A nanobody against a coatomer beta subunit C-terminal domain-containing protein

The target, a eumetazoan coatomer beta subunit C-terminal domain-containing protein, had this sequence: MIQFIILNLQLLSGFSDPVYAEAYVNVNQYDIVLDVLVVNQSSDTLQNLSLELSTVGDLKLVDKPTPLTLAPHDFTNIKATVKVTSTENGIIFSTIAYDVRGSTSDRLCVYLQDIRIDIMVS

The starting nanobody, numbered sequentially along its chain, had this one: QVQLQESGGGLVQAGGSLRLSCAASGTSFIVIIMGWYRQAPGKEREFVATIWRDGTPNYADSVKGRFTISRDNAKNTVYLQMNSLKPEDTAVYYCAVAVFGYGYSPYWGQGTQVTVSS

Predicted starting complex, target first:
């Protein structure tokens, strides 16, 4: 029997970051659905903002979240689905990458806290 | 499903005050962020103020010291006290919220007109 461990809201970034993120992690029998609230804490428009995920363990990203534009101090949510391919534990690493509209600078990143998944088998 | 009801807009003379209200109603949700944005004709919508669930506010530079945002968590209502109003504050003011219920959801109000005459 597969037991689900439901992870509550997690603070994924700090208050000094230009992008605030928190996640709700919903673990189903075969899927992990991440619902990430993203807030642009800056006075700049952020373009091509994307949630970048990678996994360790028996986890597979189902689809890439679509990039978006986030106006100053605006907020939205981003959903992503990770497939559980076996009964072992895993880790989801995430970053938020974006460009600043009107800037010639390189693409920027906010590194988010990792999400550790415990999947228990009976 | 969250519904937003804005109120408190209207016509006021320069130097006057208005208080905007926005109530979020529906079932089984927590309001994470509430805020106000405004759009004048021919301009992009711009940030005015937001307030987090813990009461932490943020303001656009153009309104600091004149506007005060507050929230009543029991009523899921956000307020914008607008003092020392100027003609350039004339705009449609939109309420926006981010809620958590079955995941995160942003919602926008239909807007309320604020007109500041000299």
């Amino acid at each position: 029997m597969i037991q689900f461990i439901i992870l509550n809201l997690q603070l994924l970034s700090g208050f000094s970051d230009p992008v605030y993120a928190e996640a709700y992690v919903n673990v189903n029998q075969y899927d992990i659905v991440l619902d990430v609230l993203v807030v642009n804490q800056s006075s700049d428009t952020l373009q091509n903002l994307s949630l970048e995920l990678s996994t360790v363990g028996d986890l597979k990203l189902v689809d890439k979240p679509t990039p978006l534009t986030l106006a100053p101090h605006d907020f939205t949510n981003i959903k992503a689905t990770v497939k559980v391919t076996s009964t072992e534990n895993g880790i989801i690493f995430s970053t938020i990458a974006y460009d600043v509209r009107g800037s010639t600078s390189d693409r920027l990143c906010v590194y988010l806290q990792d999400i550790r998944i415990d999947i228990m088998v009976s | 499903q969250v519904q937003l009801q804005e109120s408190g807009g209207g016509l006021v003379q320069a130097g006057g005050s208005l208080r905007l209200s926005c109530a979020a109603s529906g079932t089984s949700f927590i309001v994470i962020i509430m805020g106000w944005y405004r759009q004048a004709p021919g301009k992009e919508r711009e940030f005015v103020a937001t307030i987090w669930r813990d009461g932490t506010p943020n303001y656009a530079d153009s309104v600091k010291g004149r506007f005060t945002i507050s929230r009543d968590n029991a009523k899921n209502t956000v307020y914008l006290q607008m003092n020392s109003l100027k003609p350039e504050d004339t705009a449609v003011y939109y309420c926006a919220v981010a809620v958590f219920g079955y995941g995160y959801s942003p919602y926008w109000g239909q807007g309320t007109q604020v007109t500041v005459s000299s």

The site lay mostly on strands, where the target's hydrophobic Tyr20, Tyr24, Leu37, Val39 and Phe75 mingled with its polar Glu22, Asp35 and Asn77. The nanobody approached with all three CDR loops and part of its framework. All structures and effects described here came from computation, and none was measured experimentally. Each trial was compared with the best design so far, the baseline.

1. With Ala98→Leu/Gly103→Ala in place, the target was predicted to be engaged far worse than by the baseline. In CDR3, Ala98 had rested on target Phe75, and Gly103 had grazed target Asp35. The variant had no reliable binding pose, so crowding by either larger residue was only a possibility. We kept the starting design.

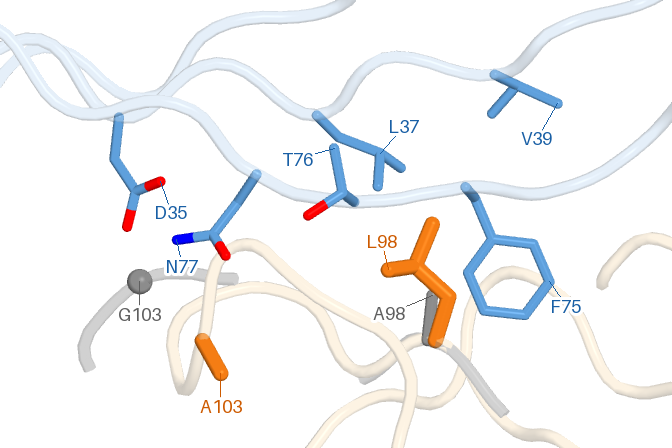
Ala98→Leu/Gly103→Ala is overlaid on the earlier pose near target Asp35 and Phe75, with old side chains gray, new ones orange and target residues blue. Throughout, dashed lines are the polar contacts of just the one model drawn; only those that persist from model to model count as bonds in the text.

2. After Trp52→Leu/Ala98→Leu, the modelled complex stayed about as stable as before, and the baseline stood. The nanobody shifted: CDR2 position 52 kept target Tyr20 but traded target Val39 for Phe15, while Leu98 reached target Leu37 as well as Phe75. New CDR2 packing apparently offset lost CDR1 contacts. Leu98 could thus be accommodated, which cast suspicion on Ala103 in the first trial.

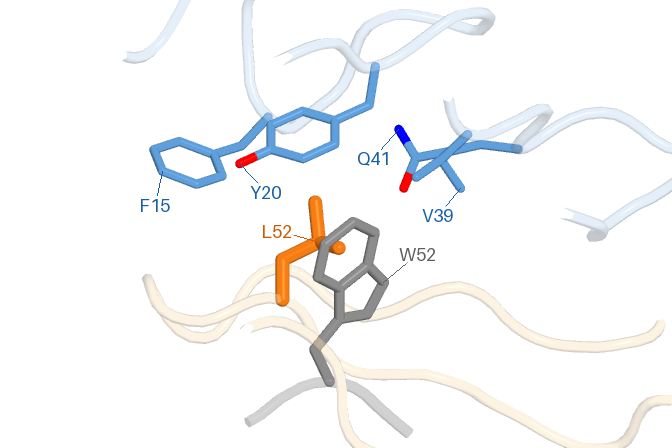
Trp52→Leu is shown with target Phe15, Tyr20 and Val39.

3. Our calculations indicated that Ile33→Phe/Ala98→Pro strongly disfavored complex formation, and we discarded the pair. Ile33 of CDR1 had lain against target Val39 and Phe75, the latter shared with Ala98. No credible pose remained. The ring may have been too bulky, or proline may have distorted the base of CDR3.

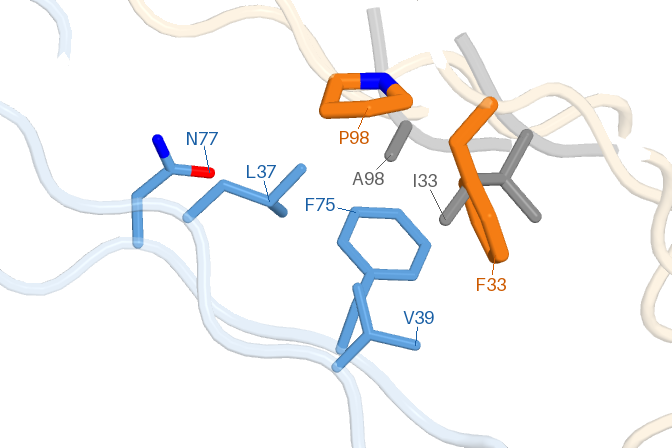
Ile33→Phe/Ala98→Pro is shown with target Leu37, Val39 and Phe75.

4. With Ile33→Arg/Gly103→Ser, predicted engagement fell far below the baseline, which we retained. Again the pose was uncertain. Arginine brought a charge to the position facing target Val39 and Phe75, a plausible penalty, but the loss of glycine beside target Asp35 could also have been responsible.

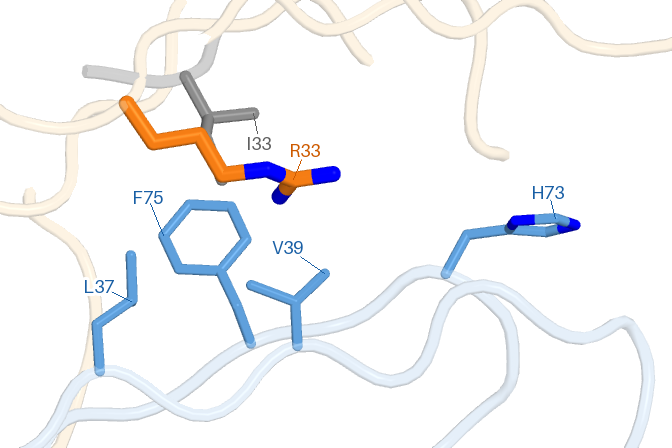
Ile33→Arg is shown with target Val39 and Phe75.

5. Owing to Asn58→Lys/Phe100→Leu, the modelled complex strengthened, and this became the baseline. Asn58 in CDR2 had lacked a steady partner, whereas lysine hydrogen-bonded to the backbone of target Phe15. Phe100 in CDR3 had packed only against target Tyr24, but leucine also met target Leu9, Glu22, Asp35, Val36 and Leu37. Its branched side chain seemed to settle better among the strands, and the neighboring Gly101 gained a backbone hydrogen bond to target Asp35. Either substitution could have supplied the benefit.

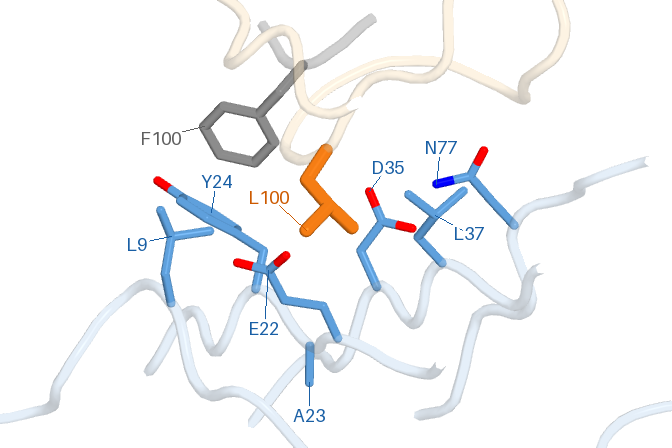
Phe100→Leu is shown with target Leu9, Glu22, Tyr24, Asp35 and Leu37.

6. Our calculations indicated that Val99→Asn/Leu100→Ala weighed heavily against the complex, so neither was kept. Asn99 preserved the backbone hydrogen bond to target Asn77, but Ala100 touched only target Ala23 and Tyr24. Lost hydrophobic packing was a likely cause, despite new CDR3 backbone bonds to target Asp35, although the polar residue at 99 may have contributed.

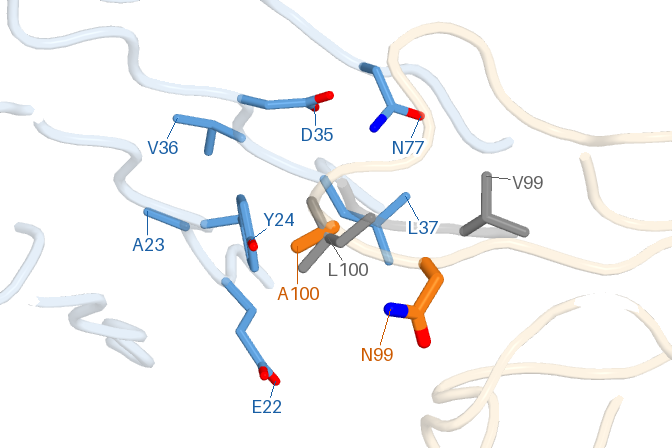
Val99→Asn/Leu100→Ala is shown with target Ala23, Tyr24, Leu37 and Asn77.

7. With Arg53→Leu/Leu100→Ser in place, the target was predicted to be held far less well, and the baseline remained. Leucine could not replace the salt bridge from Arg53 in CDR2 to target Glu22, and small, polar serine was a poor substitute for the broad packing of Leu100. No dependable pose emerged, and the two losses could not be separated.

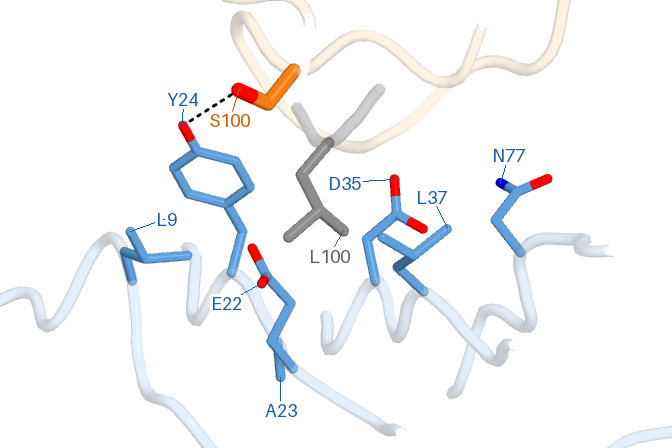
Leu100→Ser is shown with target Glu22, Tyr24, Asp35 and Leu37.

8. Owing to Lys58→Arg/Tyr102→Thr, the predicted complex grew stronger, and we carried both forward. Arg58 gave up lysine's bond to target Phe15 and only brushed target Gln41. In CDR3, Tyr102 had skimmed target Asp35 and Lys79, whereas Thr102 and its neighbor Gly103 now formed backbone hydrogen bonds to target Asp35. Shedding a little-used ring may have let the loop lie closer, though neither substitution was tested alone.

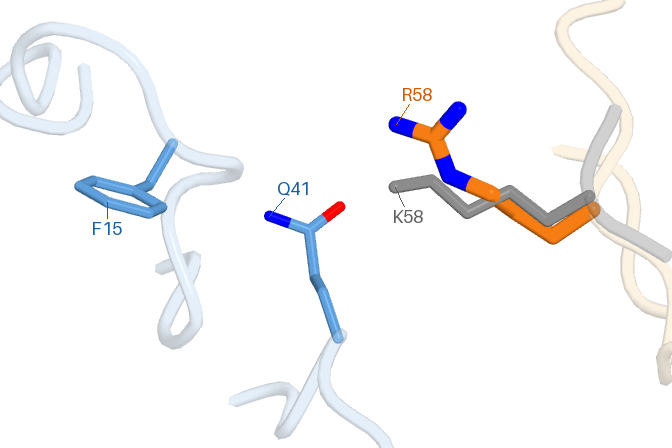
Lys58→Arg is shown with target Phe15 and Gln41.

9. Our calculations indicated that Ile30→Pro/Ser105→Gly favored complex formation, making this the new baseline. CDR1 position 30 had no lasting target contact before or after. Ser105 in CDR3 had touched target Phe75 and hydrogen-bonded to target Asn77. Glycine instead made a backbone bond to target Thr76, against which the nanobody's Pro106 now also packed. A better fit along that strand could explain the gain, but so could proline stiffening CDR1.

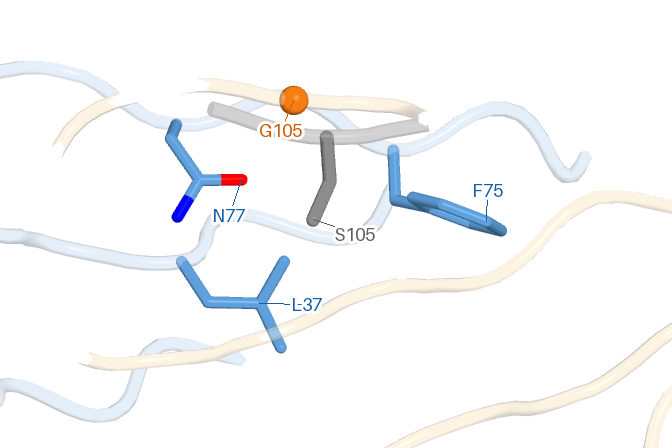
Ser105→Gly is shown with target Leu37, Phe75 and Asn77.

10. With Val31→Ile/Ile32→Pro, the target was predicted to be engaged about as well as by the baseline, which we kept. Position 31 stayed clear of the target, and proline took over isoleucine's packing against target Leu37. This CDR1 contact seemed to accept either nonpolar shape, even though Ile33 lost touch with target Val39 and Leu100 with target Ala23.

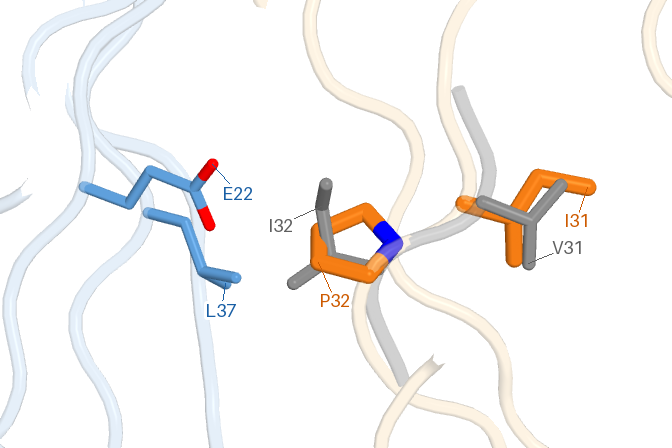
Val31→Ile/Ile32→Pro is shown with target Glu22 and Leu37.

11. Owing to Ile33→Met/Gly103→Asn, the modelled complex weakened, and the pair was dropped. Methionine still covered target Val39 and Phe75. Asparagine retained the backbone bond to target Asp35, added a hydrogen bond to target Asn26 and packed against target Lys79. These contacts did not explain the decline; methionine's flexibility or strain from replacing glycine might have.

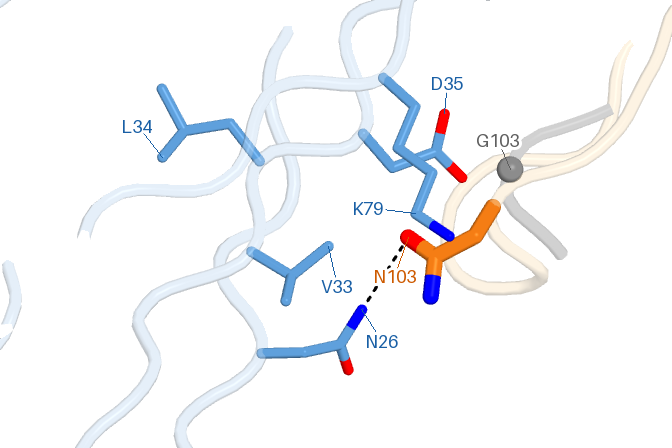
Gly103→Asn is shown with target Asn26, Asp35 and Lys79.

12. Our calculations indicated that Val99→Leu/Gly101→Leu strongly disfavored binding, leaving the baseline unchanged. Both CDR3 positions kept their backbone bonds, 99 to target Asn77 and 101 to target Asp35. Leu101 reached target Tyr24, while Phe29 of CDR1 lost its contact with that ring. This exchange hardly accounted for so large a drop, and loop strain may have played a part.

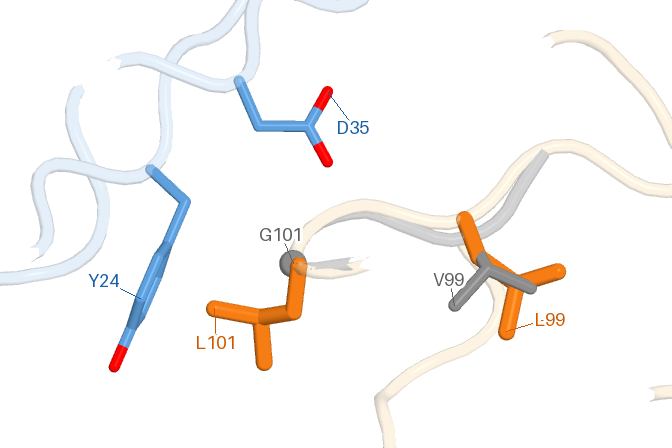
Val99→Leu/Gly101→Leu is shown with target Tyr24 and Asp35.

13. With Arg53→Tyr/Val97→Pro in place, predicted engagement was far poorer than the baseline's, and we moved on without them. The variant had no trustworthy pose. Tyrosine, like leucine earlier, lacked the charge to pair with target Glu22. Val97 had scarcely met target Phe75, but proline there could have disrupted the strand leading into CDR3.

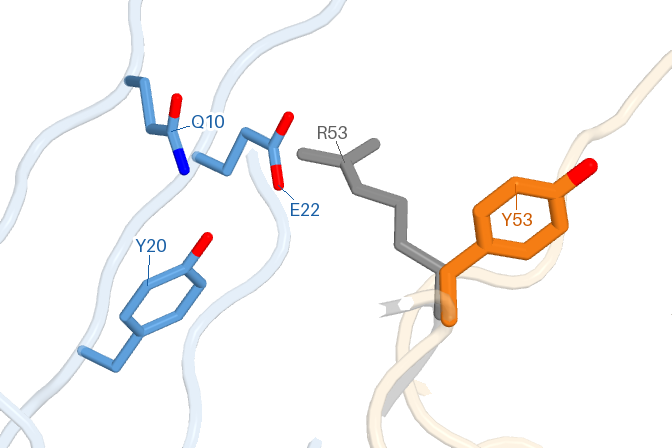
Arg53→Tyr is overlaid on the earlier pose near target Tyr20 and Glu22.

14. After Ala98→Gly/Leu100→Ile, the modelled complex held about as well as before, so the baseline stayed. Glycine kept only a faint touch on target Leu37 and Phe75, where alanine had packed. Ile100 retained target Glu22, Ala23, Tyr24 and Leu37, exchanging target Asp35 for Leu9. This suggested that position 100 suited a medium-sized, branched hydrocarbon of either shape.

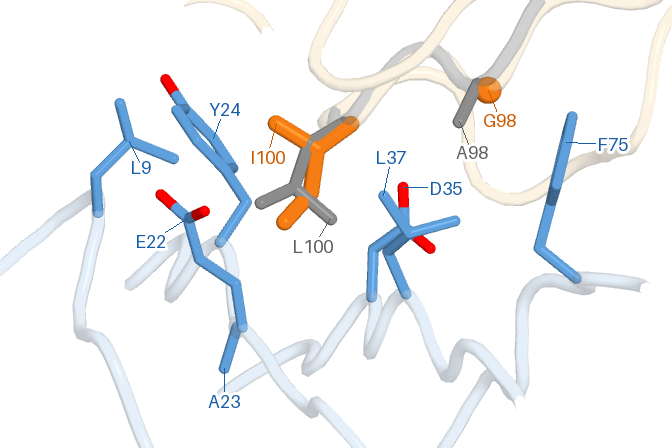
Ala98→Gly/Leu100→Ile is shown with target Leu9, Tyr24, Leu37 and Phe75.

15. Our calculations indicated that Val99→Tyr/Pro106→Trp worked strongly against complex formation, and neither was adopted. Val99 had bonded through its backbone to target Asn77, and Pro106 had nestled against target Phe75 and Thr76. No convincing pose was found, perhaps because large rings kept CDR3 from lying along that strand.

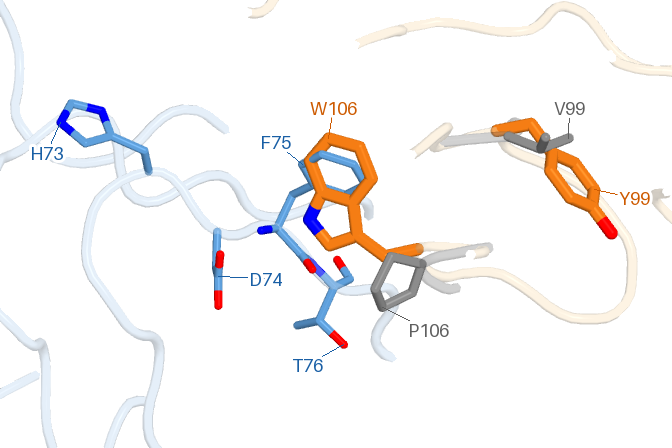
Val99→Tyr/Pro106→Trp is overlaid on the earlier pose near target Phe75 and Thr76.

16. With Tyr104→His/Pro106→Tyr, the target was predicted to be engaged far worse than by the baseline, and the pair was set aside. Tyr104 had by now only grazed target Asp35 and Asn77, and histidine made no steady contact. Tyr106 kept target Phe75 but lost Thr76. The nanobody's Thr102 and Gly103 also lost their backbone bonds to target Asp35, suggesting that one or both substitutions had reshaped the loop.

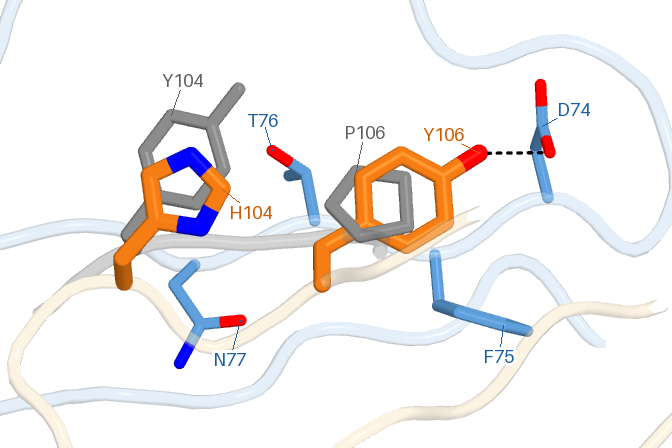
Tyr104→His/Pro106→Tyr is shown with target Phe75, Thr76 and Asn77.

The best design came from trial 9 and carried Ile30→Pro/Asn58→Arg/Phe100→Leu/Tyr102→Thr/Ser105→Gly. It was predicted to bind far better than the starting nanobody, with a confidently modelled interface in which Arg58 hydrogen-bonded to the backbone of target Gln41.

Its sequence was: QVQLQESGGGLVQAGGSLRLSCAASGTSFPVIIMGWYRQAPGKEREFVATIWRDGTPRYADSVKGRFTISRDNAKNTVYLQMNSLKPEDTAVYYCAVAVLGTGYGPYWGQGTQVTVSS

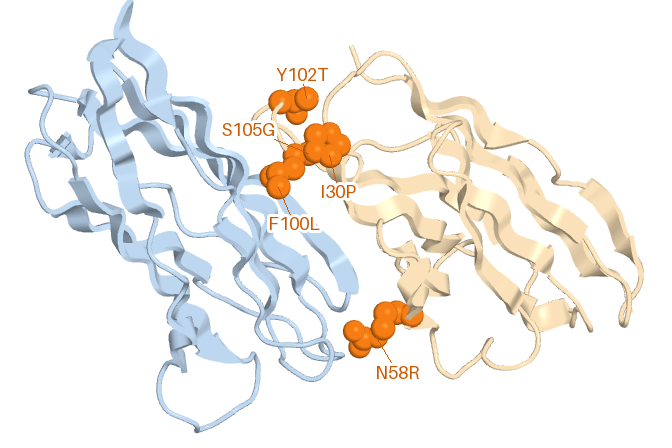
The final complex is shown with the target pale blue, the nanobody pale orange and the side chains that differ from the start as orange spheres.

Taken together, the predictions favored a CDR3 that lay close against the target's strands. They preferred leucine or isoleucine at nanobody position 100, packed against target Tyr24 and Leu37. Around it, Gly101, Thr102 and Gly103 offered backbone hydrogen bonds to target Asp35, as Val99 did to target Asn77 and Gly105 to target Thr76. The target's hydrophobic patch of Leu37, Val39 and Phe75 was best served by nonpolar partners, notably Ile33 and the compact Pro106, while positions 32 and 98 allowed some variety. In CDR2, the favored design had Arg53 opposite target Glu22 and Trp52 against target Phe15, Tyr20 and Val39.

Since substitutions always came in pairs, the cautions were inferences too. The predictions argued against small or polar residues at 100, losing the charge at 53, replacing Ile33 or Val99, adding side chains at Gly101 or Gly103, proline at 97 or 98, and large aromatic rings at 106.